Scientist: The target is an AlpA family transcriptional regulator from Bradyrhizobium, possibly a single domain of it: MSIVFLRLPAVKERTGLKETTIYKGIAERTFPPSIPLTERCVGWREDQIVAWCEAKAEGRAIRFDAPAPAKRKRLRA

The starting design is an 86-residue minibinder: QLLDALDSPDDLKALRGRLEDNGYSYPYMEYGYYDPSDSKEQQAAREALYDLADAFLDKNDGDVEAFVNDKEQRRAALRLMRIIDQ

Here is the predicted structure of the unmutated complex.
Amino acid sequence: MSIVFLRLPAVKERTGLKETTIYKGIAERTFPPSIPLTERCVGWREDQIVAWCEAKAEGRAIRFDAPAPAKRKRLRA
Amino acid sequence: QLLDALDSPDDLKALRGRLEDNGYSYPYMEYGYYDPSDSKEQQAAREALYDLADAFLDKNDGDVEAFVNDKEQRRAALRLMRIIDQ
């Protein structure tokens, strides 16, 4: 019904992964990419994190899209 | 040691993933945020990594590969990533 977004600390807690491992997986397309929520924050869809966890528990390969190539925006203070 | 073995293929891949993903917008996401798993050192390293990458990518039209192929920039970034992960 509704989409739930997880922030990075919740993603680390739910998966047990270190941050470097998460970003390696995103680059390899074996971990869900983050999604921009505002110009200054991102989140992960909970349903994609659940799918990743289920695939890992079952020993299945799973693939995800590369991060959406957003134009680089100046986010300087 | 400026030539320490920080250039493993897995670490470079993780750097690319972080730079291409929006996770490096972290400093603005974390105002008022608390995370009991982060030390002050880890928090400072996240902010430093964002600042390093933002400055370079702003000057270089968002060219992630130019960042990763710049030995000085990637060495600094990989050191910060190691702190974040400790």
């Amino acid at each position: 019904m509704s989409i739930v977004f997880l922030r990075l600390p919740a993603v680390k807690e739910r998966t047990g992964l270190k941050e470097t491992t998460i970003y390696k997986g995103i680059a390899e397309r074996t971990f869900p990419p983050s999604i921009p929520l505002t110009e200054r924050c991102v989140g992960w869809r909970e349903d994609q994190i659940v799918a990743w966890c289920e695939a890992k528990a079952e020993g299945r390969a799973i693939r995800f899209d590369a991060p959406a190539p957003a134009k680089r925006k100046r986010l300087r203070a | 040691q400026l030539l320490d073995a920080l250039d493993s293929p897995d670490d470079l891949k993780a750097l690319r993933g972080r730079l291409e993903d929006n996770g490096y917008s972290y400093p603005y996401m974390e105002y008022g945020y608390y995370d009991p798993s982060d030390s002050k050192e880890q928090q400072a390293a996240r902010e430093a990594l964002y600042d390093l990458a933002d400055a370079f990518l702003d000057k270089n039209d968002g060219d992630v590969e130019a960042f990763v192929n710049d030995k000085e920039q990637r060495r600094a970034a990989l050191r910060l990533m190691r702190i974040i992960d400790q």

Where does it sit?

Colleague: Against a helical stretch of the target that includes Glu19, Thr20, Tyr23 and Lys24, reaching over to the strand and loop residues from Ser34 to Arg40 and the basic tail around Arg72. All the structures and outcomes here are model predictions, untested by experiment.

Scientist: Taking that design as the baseline, what does Asp21Ala in the binder's first helix do?

Colleague: The modelled interaction gets stronger. Asp21 packs against the target's Tyr23, Ile26 and Ser34, and hydrogen bonds to that serine's side chain and backbone. Alanine keeps the Tyr23 and Ile26 packing and bonds to Ser34 through its own backbone. The pose shifts, and binder Asp54 loses its salt bridge to target Arg72. A small neutral group may suit these hydrophobic neighbours better than a carboxylate, which is costly to strip of water. This variant becomes the baseline.

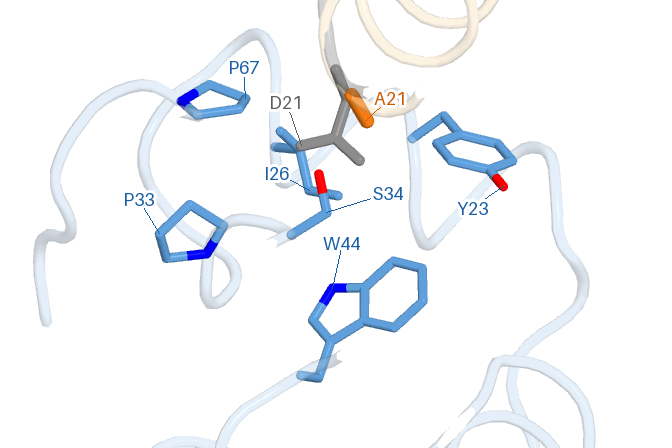
Asp21Ala beside target Tyr23, Ile26 and Ser34, with the old side chain gray, the new one orange and target residues blue. Each close-up shows one of several predicted models, with close polar atoms joined by dashes; the text follows the consensus of the predictions, so the two can differ.

Scientist: What about Gly17Asp + Asn22Gln + Glu30Ile + Tyr33Asp?

Colleague: The modelled interaction becomes much weaker, with no reliable pose from which to read new contacts. In the baseline, Gly17 grazes target Tyr23 and Ala27, Asn22 hydrogen bonds to Tyr23, Glu30 brushes Arg7, and Tyr33 rests on Leu8. Replacing a ring with a charge beside leucine could be costly, but any of these changes might contribute.

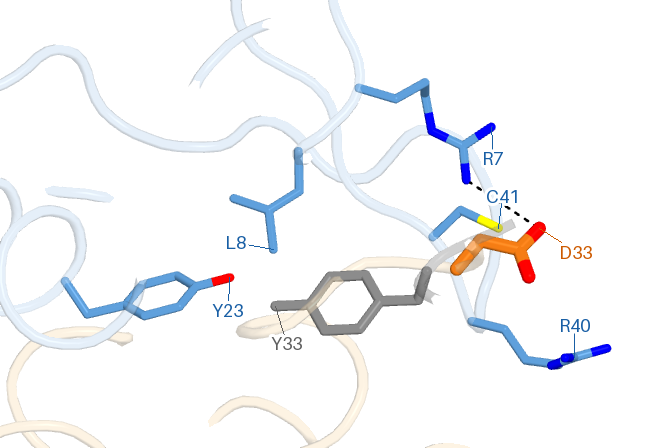
Tyr33Asp with target Arg7, Leu8 and Arg40.

Scientist: And Glu30Asn + Asp85Glu?

Colleague: That weakens the modelled interaction sharply and leaves the placement uncertain. Loop residue Glu30 has little contact to lose. Asp85, in the binder's fourth helix, packs against target Lys18 and Thr20, and hydrogen bonds to Lys18, the backbone of Glu19 and Thr20, and the Thr20 side chain. Glutamate keeps the charge, but its extra carbon may spoil that geometry.

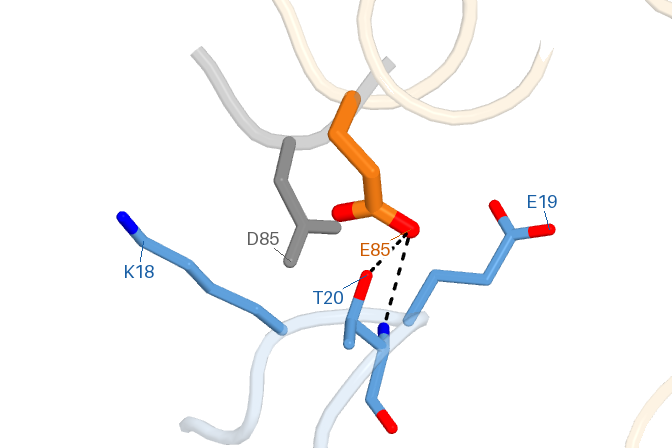
Asp85Glu with target Lys18, Glu19 and Thr20.

Scientist: Suppose the pair is Ala14Glu + Asp85Glu.

Colleague: Again the modelled interaction is far weaker, and no pose is dependable. Ala14, in the first helix, lies against target Thr20 and Lys24, where glutamate might be crowded despite the nearby positive charge. The recurrence of Asp85Glu makes it a suspect, without separating its effect from its partner's.

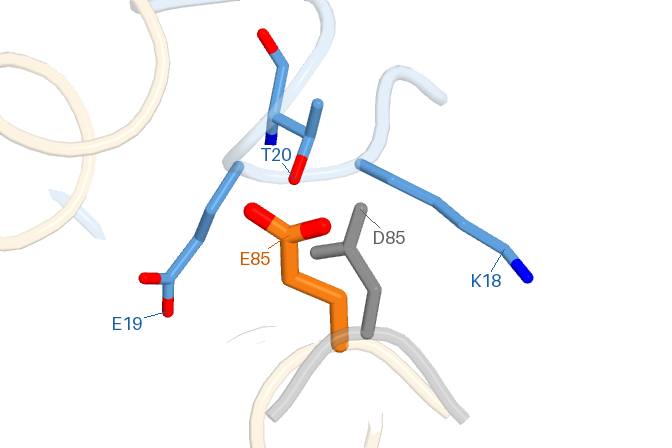
Asp85Glu laid onto the baseline pose, beside target Lys18, Glu19 and Thr20.

Scientist: How does Arg46Pro fare alone?

Colleague: It makes the modelled interaction much weaker. Arg46, in the second helix, forms a salt bridge with target Glu19, although it also sits near the like-charged Lys12. Proline cannot make that bridge and lacks the backbone amide hydrogen a helix normally uses. With no trustworthy pose, the cause could be the lost charge, a distorted helix or both.

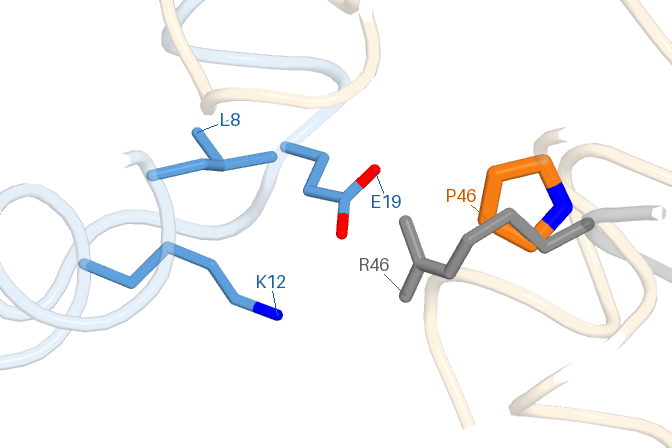
Arg46Pro laid onto the baseline pose, near target Leu8, Lys12 and Glu19.

Scientist: What happens with Arg46Lys + Asp85Tyr?

Colleague: A far weaker modelled interaction results, without a settled pose. Lysine stays positive, but might not reach target Glu19 as arginine does. Tyrosine puts a bulky ring where Asp85's compact carboxylate meets the target's backbone. Either could be responsible.

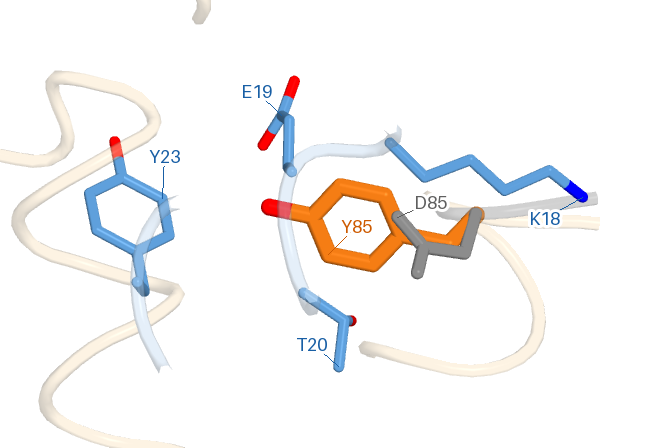
Asp85Tyr laid onto the baseline pose, beside target Lys18, Glu19 and Thr20.

Scientist: How about Glu30Asp + Met81Leu?

Colleague: The modelled interaction weakens greatly, and the binder has no reliable placement. Glu30 only skims target Arg7, and Met81, in the fourth helix, only skims Thr20. Both changes are chemically conservative, and those faint contacts don't explain the loss.

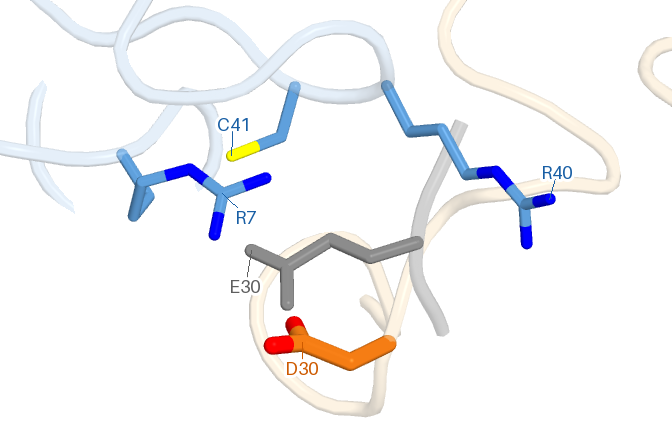
Glu30Asp laid onto the baseline pose, near target Arg7, Arg40 and Cys41.

Scientist: And Ala21Arg + Tyr28Glu?

Colleague: Much weaker in the model, with the pose unresolved. Arginine brings length and charge to the spot where alanine meets target Tyr23 and Ile26. Glutamate removes the loop ring that packs on target Arg40. It could in principle pair with that arginine, but nothing here shows that it does.

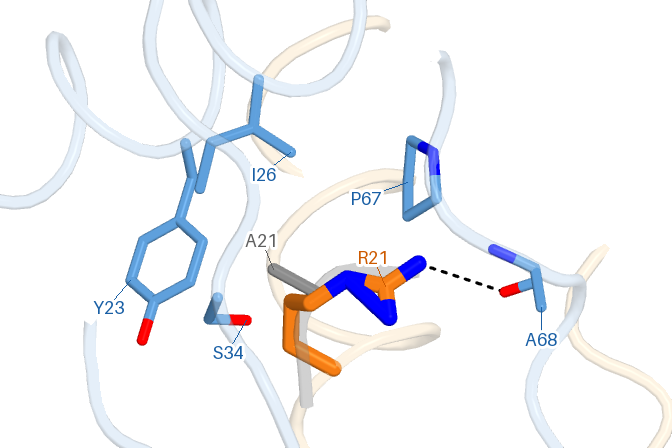
Ala21Arg among target Tyr23, Ile26, Ser34 and Pro67.

Scientist: What comes of Arg18Pro + Arg46Tyr?

Colleague: The modelled interaction loses a great deal of strength, and no convincing pose emerges. Both binder arginines form salt bridges with target Glu19, and Arg18 also packs against Tyr23. Neither replacement is positive, and proline may additionally bend the first helix, so charge and shape cannot be told apart.

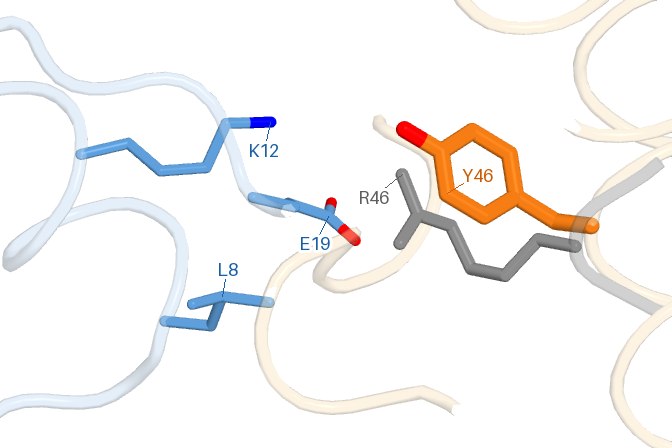
Arg46Tyr laid onto the baseline pose, near target Leu8, Lys12 and Glu19.

Scientist: Take Ala14Ile + Ala21Leu + Ser25Arg + Glu30Met.

Colleague: Together they leave the modelled interaction far weaker and the pose in doubt. Both alanines already touch the target's helix, so larger branched side chains may hold the surfaces apart. Ser25 just reaches target Arg72, which another arginine could repel, while Glu30 is peripheral. No single change is isolated.

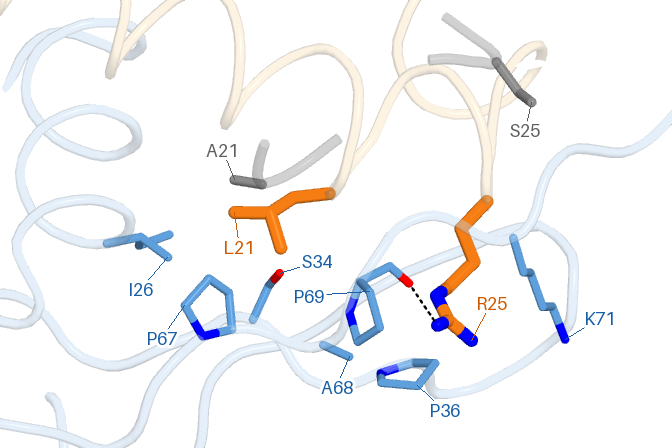
Ala21Leu + Ser25Arg near target Ile26, Ser34, Pro36 and Lys71.

Scientist: What does Lys13His + Asp35Glu give?

Colleague: A much weaker modelled interaction, with no credible pose. Lys13, in the first helix, packs on target Lys24 and Glu28 and forms a salt bridge with the latter. Loop residue Asp35 pairs with target Lys12 while lying near the acidic Glu19. Histidine may fit poorly, or the longer glutamate may upset that balance of attraction and repulsion.

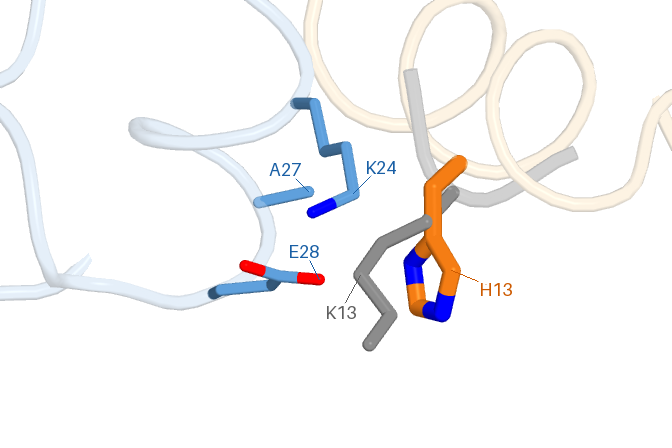
Lys13His with target Lys24, Ala27 and Glu28.

Scientist: And Arg18His + Tyr24Gln + Tyr33Val + Met81Thr?

Colleague: Here the modelled interaction gets far weaker, and the new contacts are unknown for want of a reliable pose. Histidine is smaller than the arginine that lies on target Tyr23, and valine offers less surface than tyrosine to target Leu8. Tyr24 and Met81 only graze the target, at Arg72 and Thr20. Reduced packing is plausible, though it can't be pinned on one position.

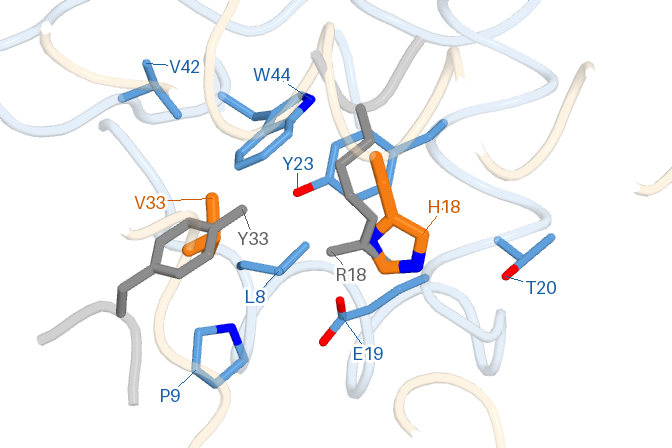
Arg18His + Tyr33Val laid onto the baseline pose, near target Leu8, Pro9, Glu19 and Tyr23.

Scientist: What about Ala14Met by itself?

Colleague: The modelled interaction gets weaker, and the pose is uncertain. Alanine's methyl group fits against target Thr20 and Lys24. Methionine is also nonpolar and comfortable in a helix, so size is the likeliest problem. That reading agrees with the variants carrying glutamate or isoleucine here.

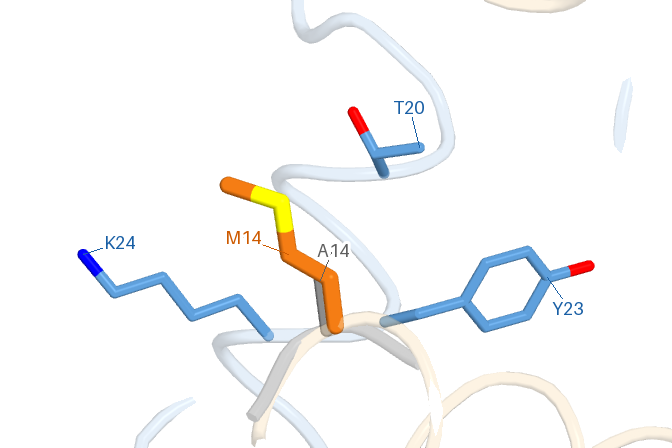
Ala14Met with target Thr20, Tyr23 and Lys24.

Scientist: How does Asp10Glu + Ala14Arg compare with the baseline?

Colleague: Its modelled interaction is much weaker, with no dependable placement. Asp10, in the first helix, packs and forms a salt bridge with target Lys24, close to the acidic Glu28. Lengthening it could disturb that pairing. Arginine at binder position 14 adds bulk as well as positive charge beside the same lysine.

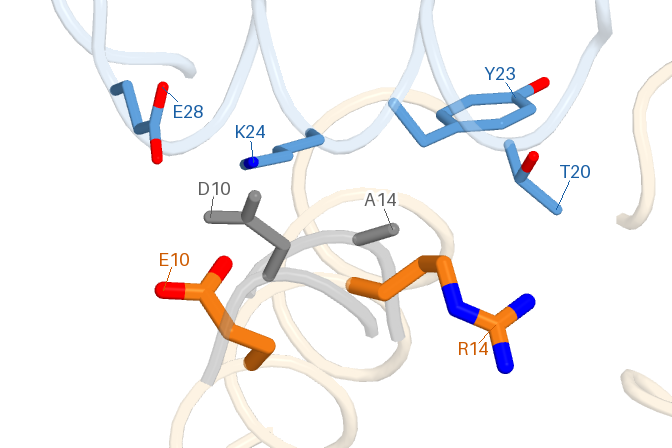
Asp10Glu + Ala14Arg with target Thr20, Tyr23, Lys24 and Glu28.

Scientist: What about Gly17Phe + Arg18Val + Ala21Tyr + Asp85Glu?

Colleague: Those greatly weaken the modelled interaction and leave no clear pose. Rings replace the tiny Gly17 and Ala21, both next to target Tyr23, and may crowd it. Valine gives up Arg18's reach and charge, and Asp85's hydrogen bonds are again at risk. The individual effects remain unknown.

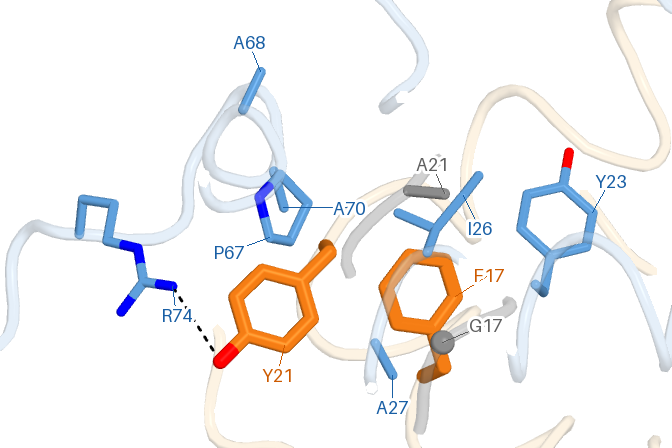
Gly17Phe + Ala21Tyr near target Tyr23, Ile26, Ala27 and Pro67.

Scientist: What about Lys13Ala + Arg18Phe + Leu52Ile + Asp58Ala?

Colleague: The modelled interaction gets much stronger, and this variant becomes the baseline. Ala13 still packs on target Lys24 but loses contact with Glu28. Phe18 keeps the packing on target Tyr23 and gives up the salt bridge to Glu19. Positions 52 and 58, in the second helix, have no consistent target contact before or after.

The pose shifts too. Binder Tyr24 now packs on target Pro36, and binder Met81 on Thr20. Meanwhile, binder Ala14 leaves Lys24, Ala21 leaves Ile26, and Tyr28 leaves Arg40.

Scientist: Why would that help, when salt bridges are lost?

Colleague: Exposed salt bridges often contribute little, because water competes for the charges. Phenylalanine may offer target Tyr23 a better nonpolar surface, and Ala13 removes a positive charge beside Lys24. Both are inferences, since all four changes arrive together.

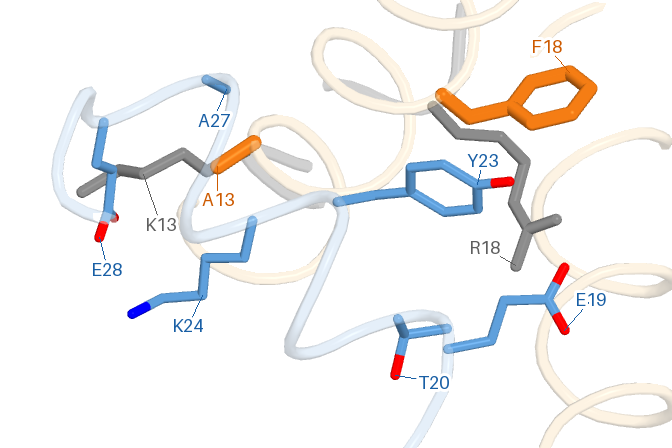
Lys13Ala + Arg18Phe with target Glu19, Tyr23, Lys24 and Glu28.

Scientist: And Glu30His + Asp51Arg?

Colleague: The pair strengthens the modelled interaction, so both changes are kept. Glu30 grazes target Arg40 in the baseline, whereas His30 makes no lasting contact. Position 51, in the second helix, makes none with either side chain. Elsewhere, binder Tyr28 returns to Arg40 and Tyr31 joins it. The effect may be indirect, through how that loop settles, but the changed residues' own contacts don't explain it.

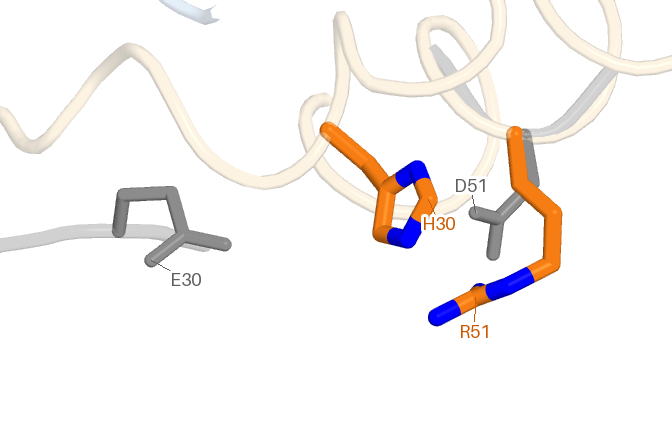
Glu30His + Asp51Arg with the previous binder laid onto the new pose, and no target residue close enough to be drawn.

Scientist: Which design comes out best overall?

Colleague: That one, carrying Lys13Ala + Arg18Phe + Asp21Ala + Glu30His + Asp51Arg + Leu52Ile + Asp58Ala. Its modelled interaction is far stronger than the starting design's, and its interface is predicted with confidence.

Its sequence is: QLLDALDSPDDLAALRGFLEANGYSYPYMHYGYYDPSDSKEQQAAREALYRIADAFLAKNDGDVEAFVNDKEQRRAALRLMRIIDQ

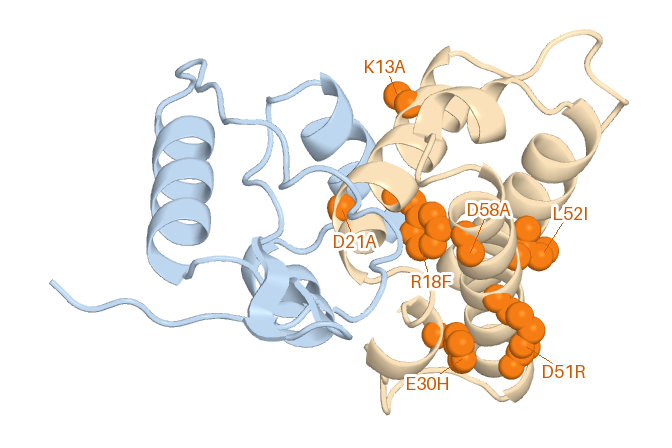
The final complex, with the target pale blue, the binder pale orange and side chains that differ from the start as orange spheres.

Scientist: So what does this target want from a binder?

Colleague: The predictions favor a first helix with small side chains at 13, 14 and 21, against target Lys24, Thr20 and Tyr23 respectively, and phenylalanine at 18 on Tyr23. Only positions 14 and 21 have support from single changes. Binder tyrosines spread the packing outward: Tyr24 on target Pro36 and Lys71, Tyr26 on Ala70 and Arg72, Tyr28 and Tyr31 on Arg40, and Tyr33 on Leu8 and Pro9.

Around these, the favored design pairs binder Asp10 with target Lys24, Glu20 with Arg29, Asp35 with Lys12, and Arg46 with Glu19. Binder Asn22 hydrogen bonds to target Tyr23, and the short Asp85 to the target's Lys18 to Thr20 stretch.

The predictions argue against bulk at 14 and proline at 46. Less directly, since those changes come in combinations, they also argue against large residues at 21 and against replacing Asp85.